# Holding a Methionine-Rich Face: Lessons from a Copper Chaperone Minibinder

A patch of methionines is an awkward thing to grip. The side chains are greasy and flexible, so they reward close, nonpolar contact but offer few polar handles. On the copper chaperone PCu(A)C from Xanthomonadales, such a patch lies among strands, with arginines, a glutamate and a histidine nearby and a proline-rich loop along one edge. A binder has to satisfy all of these neighbors at once.

PCu(A)C proteins carry copper toward cytochrome oxidase. The sequence used here may be one domain of the full protein.

Target: MNACLRRLGLLLLLAASGCVQAQDAAPAADAPLVASDAWIRTPPPGSPVMAGYVTLRNDGVREVRFAKLRSDAFGAIEIHEMRDSGGMMRMRPVPELVIQPGDTETLAPGGLHLMLFRPTRELADGTKVTIDLLIEDGAPMPVEFELRADAP

The starting binder is a small helical protein of 63 residues.

Starting binder: MSISELLEKLENPNLSLEEKRELIREQFKAMFGVDVDPEEMLEILAPKDPEMGKIFAKVLEER

Nobody has measured binding for any of these designs: the structures and the outcomes alike are computed predictions.

In the starting model, binder Phe32 reached into the middle of the site, near target Ala51, Met82 and Met115. Binder Ser2, Ile3 and helix 2 lined the target's proline loop, while helix 3 ran past Arg90, Met91, Glu78 and Phe117. Each mutant below changed one residue of the current baseline.

## The proline loop and the methionine strands

Once Met52→Glu was introduced, the interaction between binder and target was predicted to weaken. Met52 sits in the binder's helix 4, where its side chain rested against target Pro48. Glutamate kept only a faint contact there, and binder Arg25 also lost its touch on target Met88. A charged group probably gains little beside a nonpolar proline. The baseline stayed as it was.

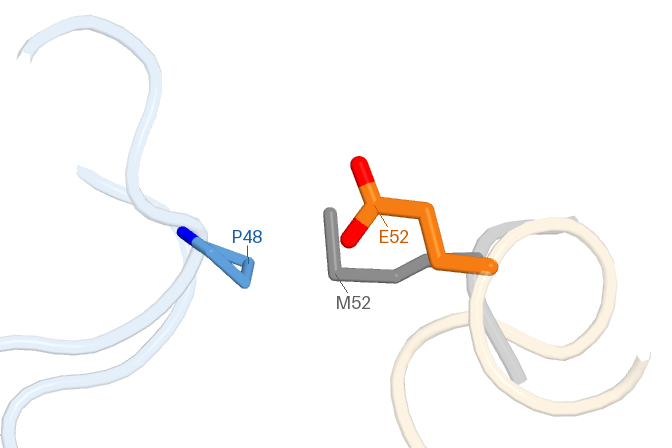
Close-up of Met52→Glu beside target Pro48, with the old side chain in gray, the new one in orange and the target in blue. These views use one predicted model apiece and draw its polar contacts as dashes; the text goes by what most predictions agree on, which may be fewer bonds.

Val36→Met, applied to the same baseline, was expected to yield an equivalent binder. Val36 lies in the loop before helix 3, against target Met82, and the longer methionine kept that contact. Elsewhere, the backbone of binder Phe32 gained a hydrogen bond to target Arg41, while Ser2 and Ile3 lost contacts with Pro45 and Gly46. One nonpolar side chain replaced another, which may be why little changed. The substitution was not carried forward.

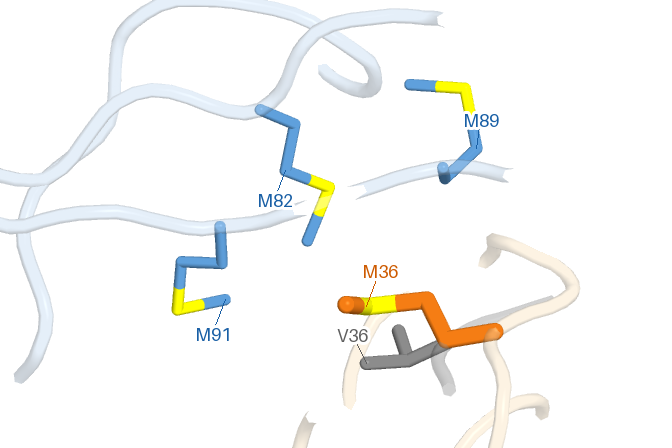
Close-up of Val36→Met with target Met82, Met89 and Met91.

Judged against the baseline, the Met31→Gln variant's predicted hold on the target was looser. Met31, in helix 2, had nestled among target Pro44, Ser47 and Val49. Glutamine stayed near Pro44 and its side chain formed a hydrogen bond to the backbone of Val49, but the broader nonpolar contact shrank. The new bond probably did not repay that loss. The baseline kept its methionine.

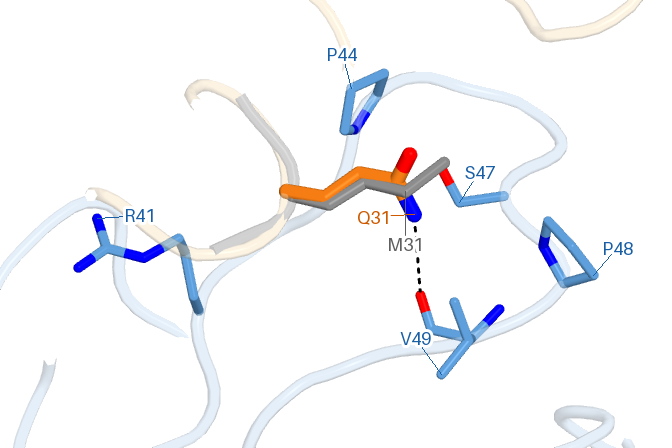
Close-up of Met31→Gln with target Arg41, Pro44, Ser47, Pro48 and Val49.

## The outer side of helix 2 and the start of helix 3

Arg25→Trp was flagged as probably indistinguishable from the baseline. Arg25, in helix 2, had lain against target Met88, and the tryptophan made only a slight contact there. The Phe32 backbone again picked up a hydrogen bond to target Arg41. A large aromatic ring could in principle suit a methionine, but in this model it hardly engaged one. Arginine stayed in the baseline.

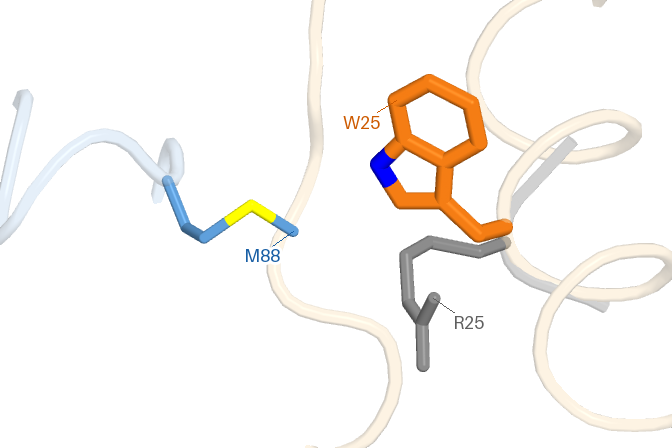
Close-up of Arg25→Trp near target Met88.

Once Gln27→Met was introduced, the interaction was predicted to persist unaltered. Gln27, also in helix 2, had rested on target Pro44. Methionine is less polar, yet its contact with that proline was fainter, and Arg25 let go of Met88 as well. This edge of the interface may simply contribute little. The baseline did not change.

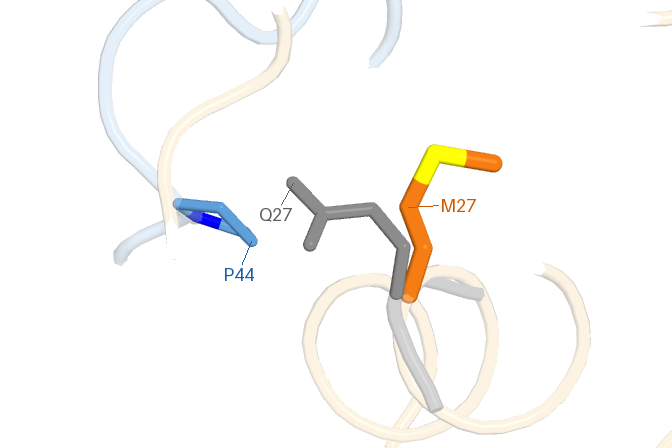
Close-up of Gln27→Met near target Pro44.

Met41→Phe, applied to this binder, was predicted to yield an equivalent one. Met41 sits in helix 3 against target Met91. Phenylalanine held on to Met91 and added contact with Val49. Both side chains are large and nonpolar, so the site may accept either. The extra contact brought no predicted gain, and methionine remained.

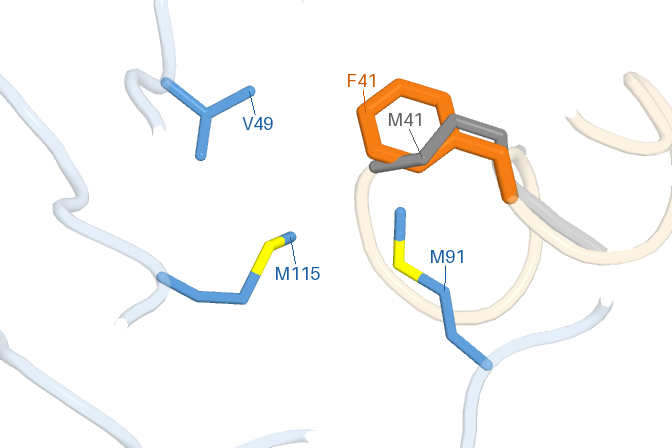
Close-up of Met41→Phe with target Val49, Met91 and Met115.

Judged against the baseline, the Asp35→Ile variant's hold was predicted to be neither firmer nor looser. Asp35, in the loop between helices 2 and 3, had paired its backbone with that of target Met89. That hydrogen bond disappeared, leaving isoleucine with light contact to Met88 and Met89. Ile3 lost its backbone bond to Pro45 too, along with its contact with Gly46. The contacts do not explain why these losses carried no predicted cost. The aspartate was retained.

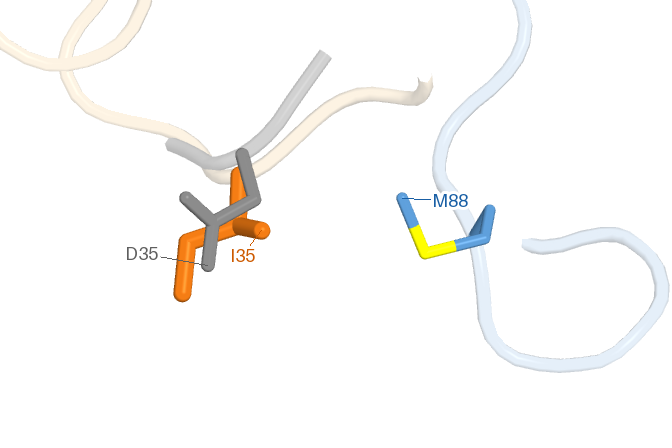
Close-up of Asp35→Ile near target Met88.

## The glutamate–arginine corner and the binder's N-terminus

Lys48→His was flagged as probably tighter than the baseline. Lys48, in helix 3, had formed a salt bridge with target Glu78 and lain along Phe117. Histidine kept the Phe117 contact and formed hydrogen bonds to both Glu78 and Arg118. Lysine's full positive charge may have been less welcome near Arg118 than a histidine, which is often neutral. Other shifts came with it: Met31 reached Pro48, Met41 reached Met115, and the Phe32 backbone bonded to Arg41. This mutant became the new baseline, so His48 is present in everything that follows.

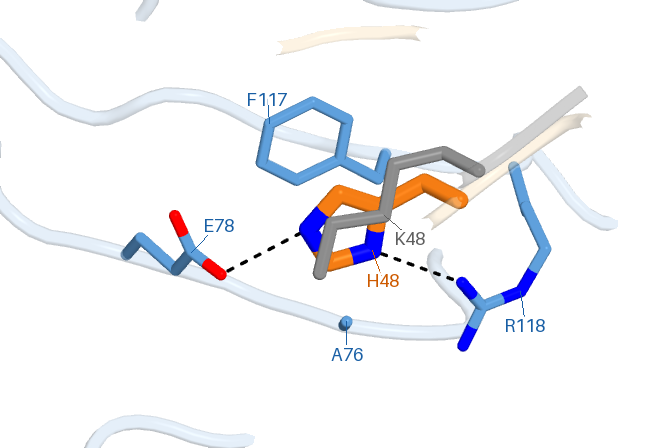
Close-up of Lys48→His with target Ala76, Glu78, Phe117 and Arg118.

Once Ser2→Phe was introduced, the interaction was predicted to weaken. Ser2 lies in the loop at the binder's start, touching target Pro45. Phenylalanine still touched that proline, but neighboring Ile3 lost its contact with Pro48. The much larger ring may have disturbed the fit of its neighbor, though the listed contacts changed little. The baseline kept serine.

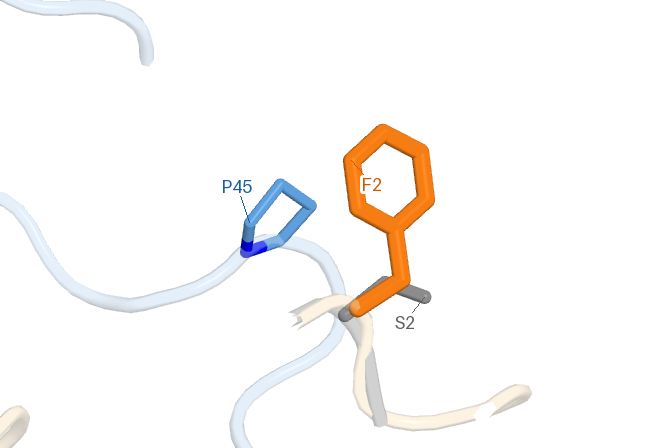
Close-up of Ser2→Phe beside target Pro45.

Asp37→Glu, applied to the new baseline, was predicted to yield a looser binder. Asp37, in the loop leading into helix 3, had a backbone hydrogen bond with target Met89 and a salt bridge with Arg90. Glutamate lost both and lay against Met88 instead. Binder Glu40 gained a hydrogen bond to the backbone of Met91, while Phe32 lost its bond to Arg41 and Met41 its contact with Met115. The charge was unchanged, so the extra length is the likelier problem. Aspartate stayed.

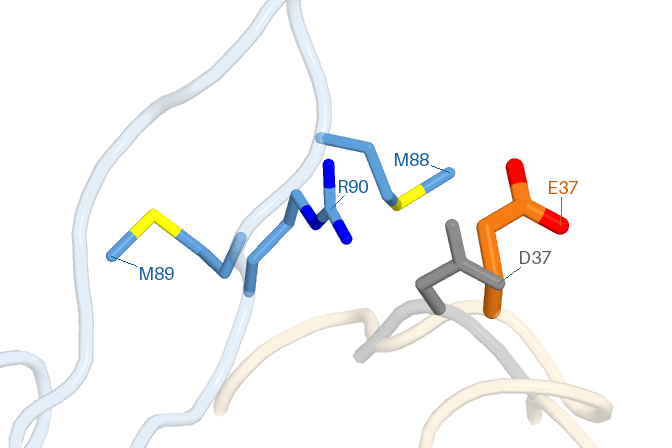
Close-up of Asp37→Glu with target Met88, Met89 and Arg90.

## Around Pro44 and Pro48

Judged against the baseline, the Ala30→Asp variant's predicted hold was looser. Ala30 is a small helix 2 residue set against target Pro44, and aspartate still made that contact. The contact list therefore does not separate the two. A likely reason is that a charged group is poorly matched to a nonpolar proline. The baseline was left alone.

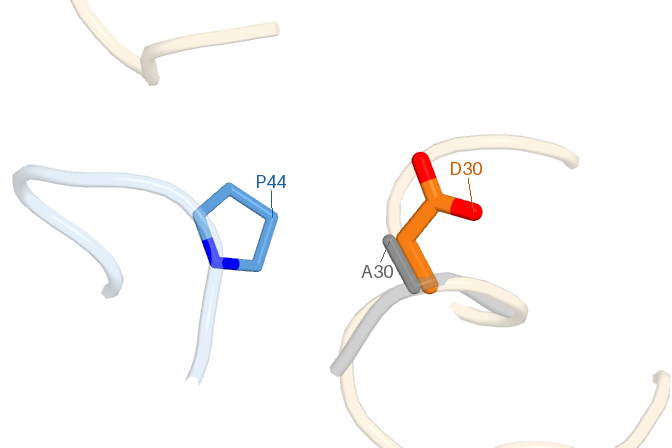
Close-up of Ala30→Asp beside target Pro44.

Asp49→Trp was flagged as probably looser than the baseline. Asp49, in the loop after helix 3, touched target Pro48, and so did the tryptophan. Around it, however, Met31 and Leu45 lost their contacts with Pro48, and His48 lost its hydrogen bond to Glu78. The Phe32 backbone gained one to Tyr53. The bulky ring may have displaced neighbors that were already well placed. Aspartate remained in the baseline.

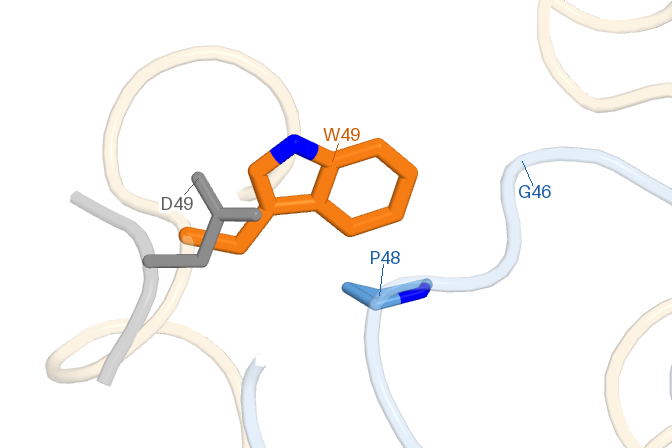
Close-up of Asp49→Trp with target Gly46 and Pro48.

## The center of the patch and the Arg90 edge

Once Phe32→Asp was introduced, the interaction was predicted to weaken drastically. Phe32, in helix 2, had filled the space among target Val49, Ala51, Met82, Met91 and Met115, with its backbone bonded to Arg41. Aspartate made only slight contact with Arg41, Ala51 and Tyr53. Asp37 also lost its backbone bond to Met89 and its packing against Arg90, and Gln27 came away from Pro44. A small charged side chain is probably a very poor substitute for an aromatic ring among methionines. The baseline kept phenylalanine.

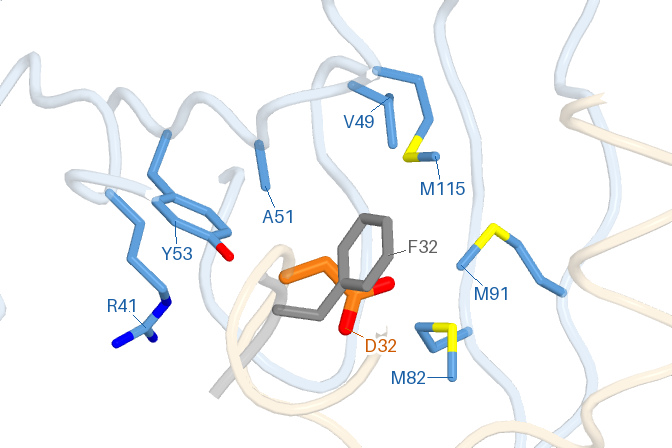
Close-up of Phe32→Asp with target Arg41, Val49, Ala51, Tyr53, Met82, Met91 and Met115.

Glu40→Asn, applied to this binder, was predicted to yield a tighter one. Glu40, in helix 3, had lain against target Arg90 and formed a salt bridge with it. Asparagine gave up the salt bridge, stayed against Arg90, and its side chain formed a hydrogen bond to the backbone of Met91. Asp37 still offered Arg90 a negative partner, so the second charge may have been partly redundant. This mutant became the baseline, now carrying both His48 and Asn40.

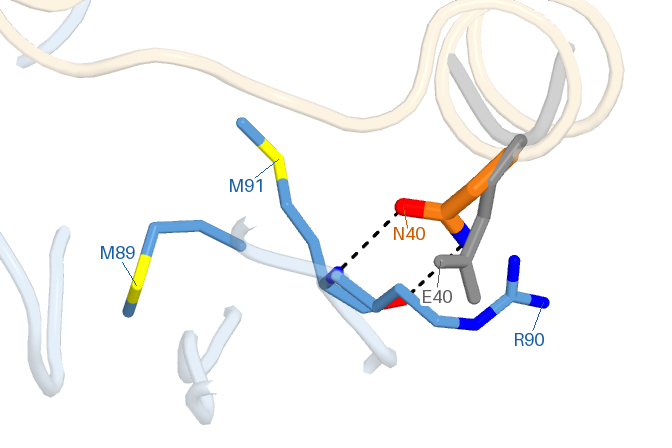
Close-up of Glu40→Asn with target Met89, Arg90 and Met91.

## Helix 2 and the connecting loop again

Judged against the baseline, the Met31→Ile variant's hold was predicted to be neither firmer nor looser. By now Met31 rested on target Ser47 and Pro48; isoleucine kept Ser47 and swapped Pro48 for Val49. Ile3 lost contact with Ser47 and Pro48, and the Phe32 backbone bonded to Tyr53 rather than Arg41. Unlike the earlier glutamine, isoleucine is nonpolar, which may be what this position needs. Methionine was retained.

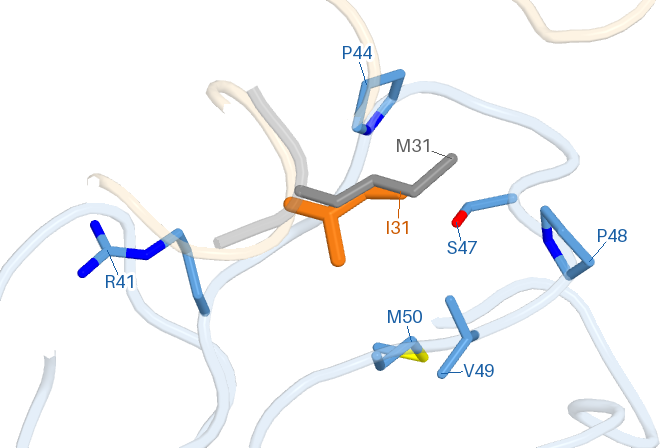
Close-up of Met31→Ile with target Arg41, Pro44, Ser47, Pro48, Val49 and Met50.

Val36→Ala was flagged as probably looser than the baseline. Val36 had light contacts with target Met82, Met88, Met89 and Met91, and alanine kept only those with Met88 and Met89. Phe32 lost its backbone bond to Arg41, Met41 its contact with Met115, and Leu45 its contact with Pro48. Alanine is probably too small here, whereas the earlier methionine was large enough to hold its place. Valine stayed.

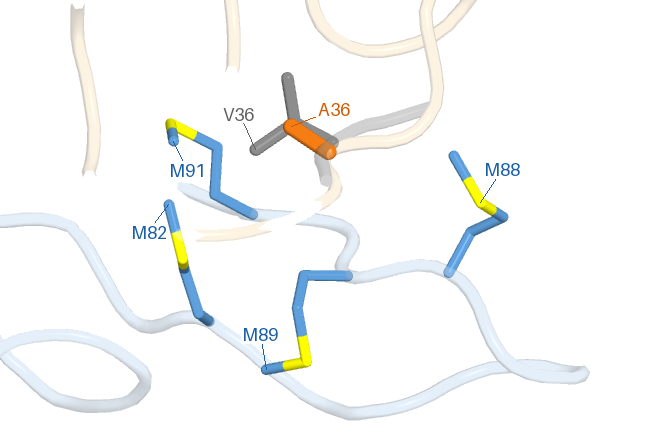
Close-up of Val36→Ala with target Met82, Met88, Met89 and Met91.

## The final binder

The best design overall is therefore the starting binder with Lys48→His and Glu40→Asn. It is predicted to bind far more tightly than the start, and its modeled interface is a confident one.

Final binder: MSISELLEKLENPNLSLEEKRELIREQFKAMFGVDVDPENMLEILAPHDPEMGKIFAKVLEER

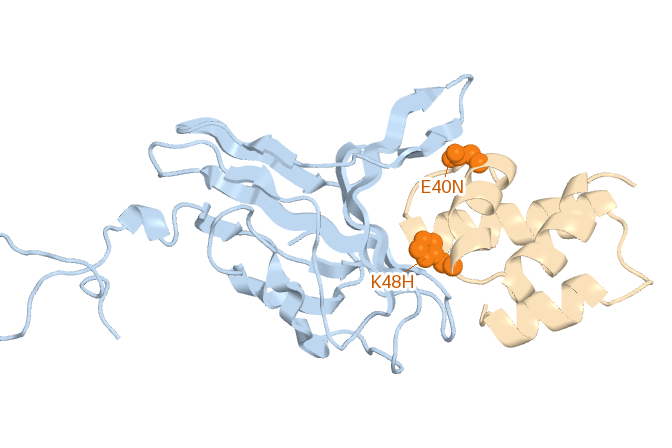
The whole final complex, with the target in pale blue, the binder in pale orange and the side chains that differ from the start shown as orange spheres.

## What this target wants from a binder

The predictions favor a large aromatic side chain at the center. Phe32 sits among target Ala51, Met82, Met91 and Met115, and replacing it with aspartate brought the steepest predicted loss. Around it, position 31 favors a nonpolar side chain: methionine and isoleucine ranked alike, while glutamine fell behind. Position 36 tolerates valine or methionine but not the smaller alanine. Position 41 accepts methionine or phenylalanine against Met91.

The polar edge calls for closer matching. Asp37 suits Arg90 and Met89, and the same charge on a longer side chain did not. At position 40, asparagine was favored over glutamate, perhaps through its bond to the Met91 backbone. That bond is no guarantee, since Glu40 formed it in two mutants that were predicted to be weaker, though both had other changes. At position 48, histidine was favored over lysine beside Glu78, Phe117 and Arg118.

Along the proline loop, the predictions favor keeping Ser2, Ala30, Asp49 and Met52. Added charge at positions 30 and 52, and large aromatic rings at positions 2 and 49, were all predicted to hurt, even where contact with a proline survived. Positions 25, 27 and 35 look more forgiving, at least for the single substitution modeled at each.

The broader lesson is to fill the methionine patch with nonpolar bulk, place polar groups where they meet a specific partner, and avoid judging a substitution by one contact alone.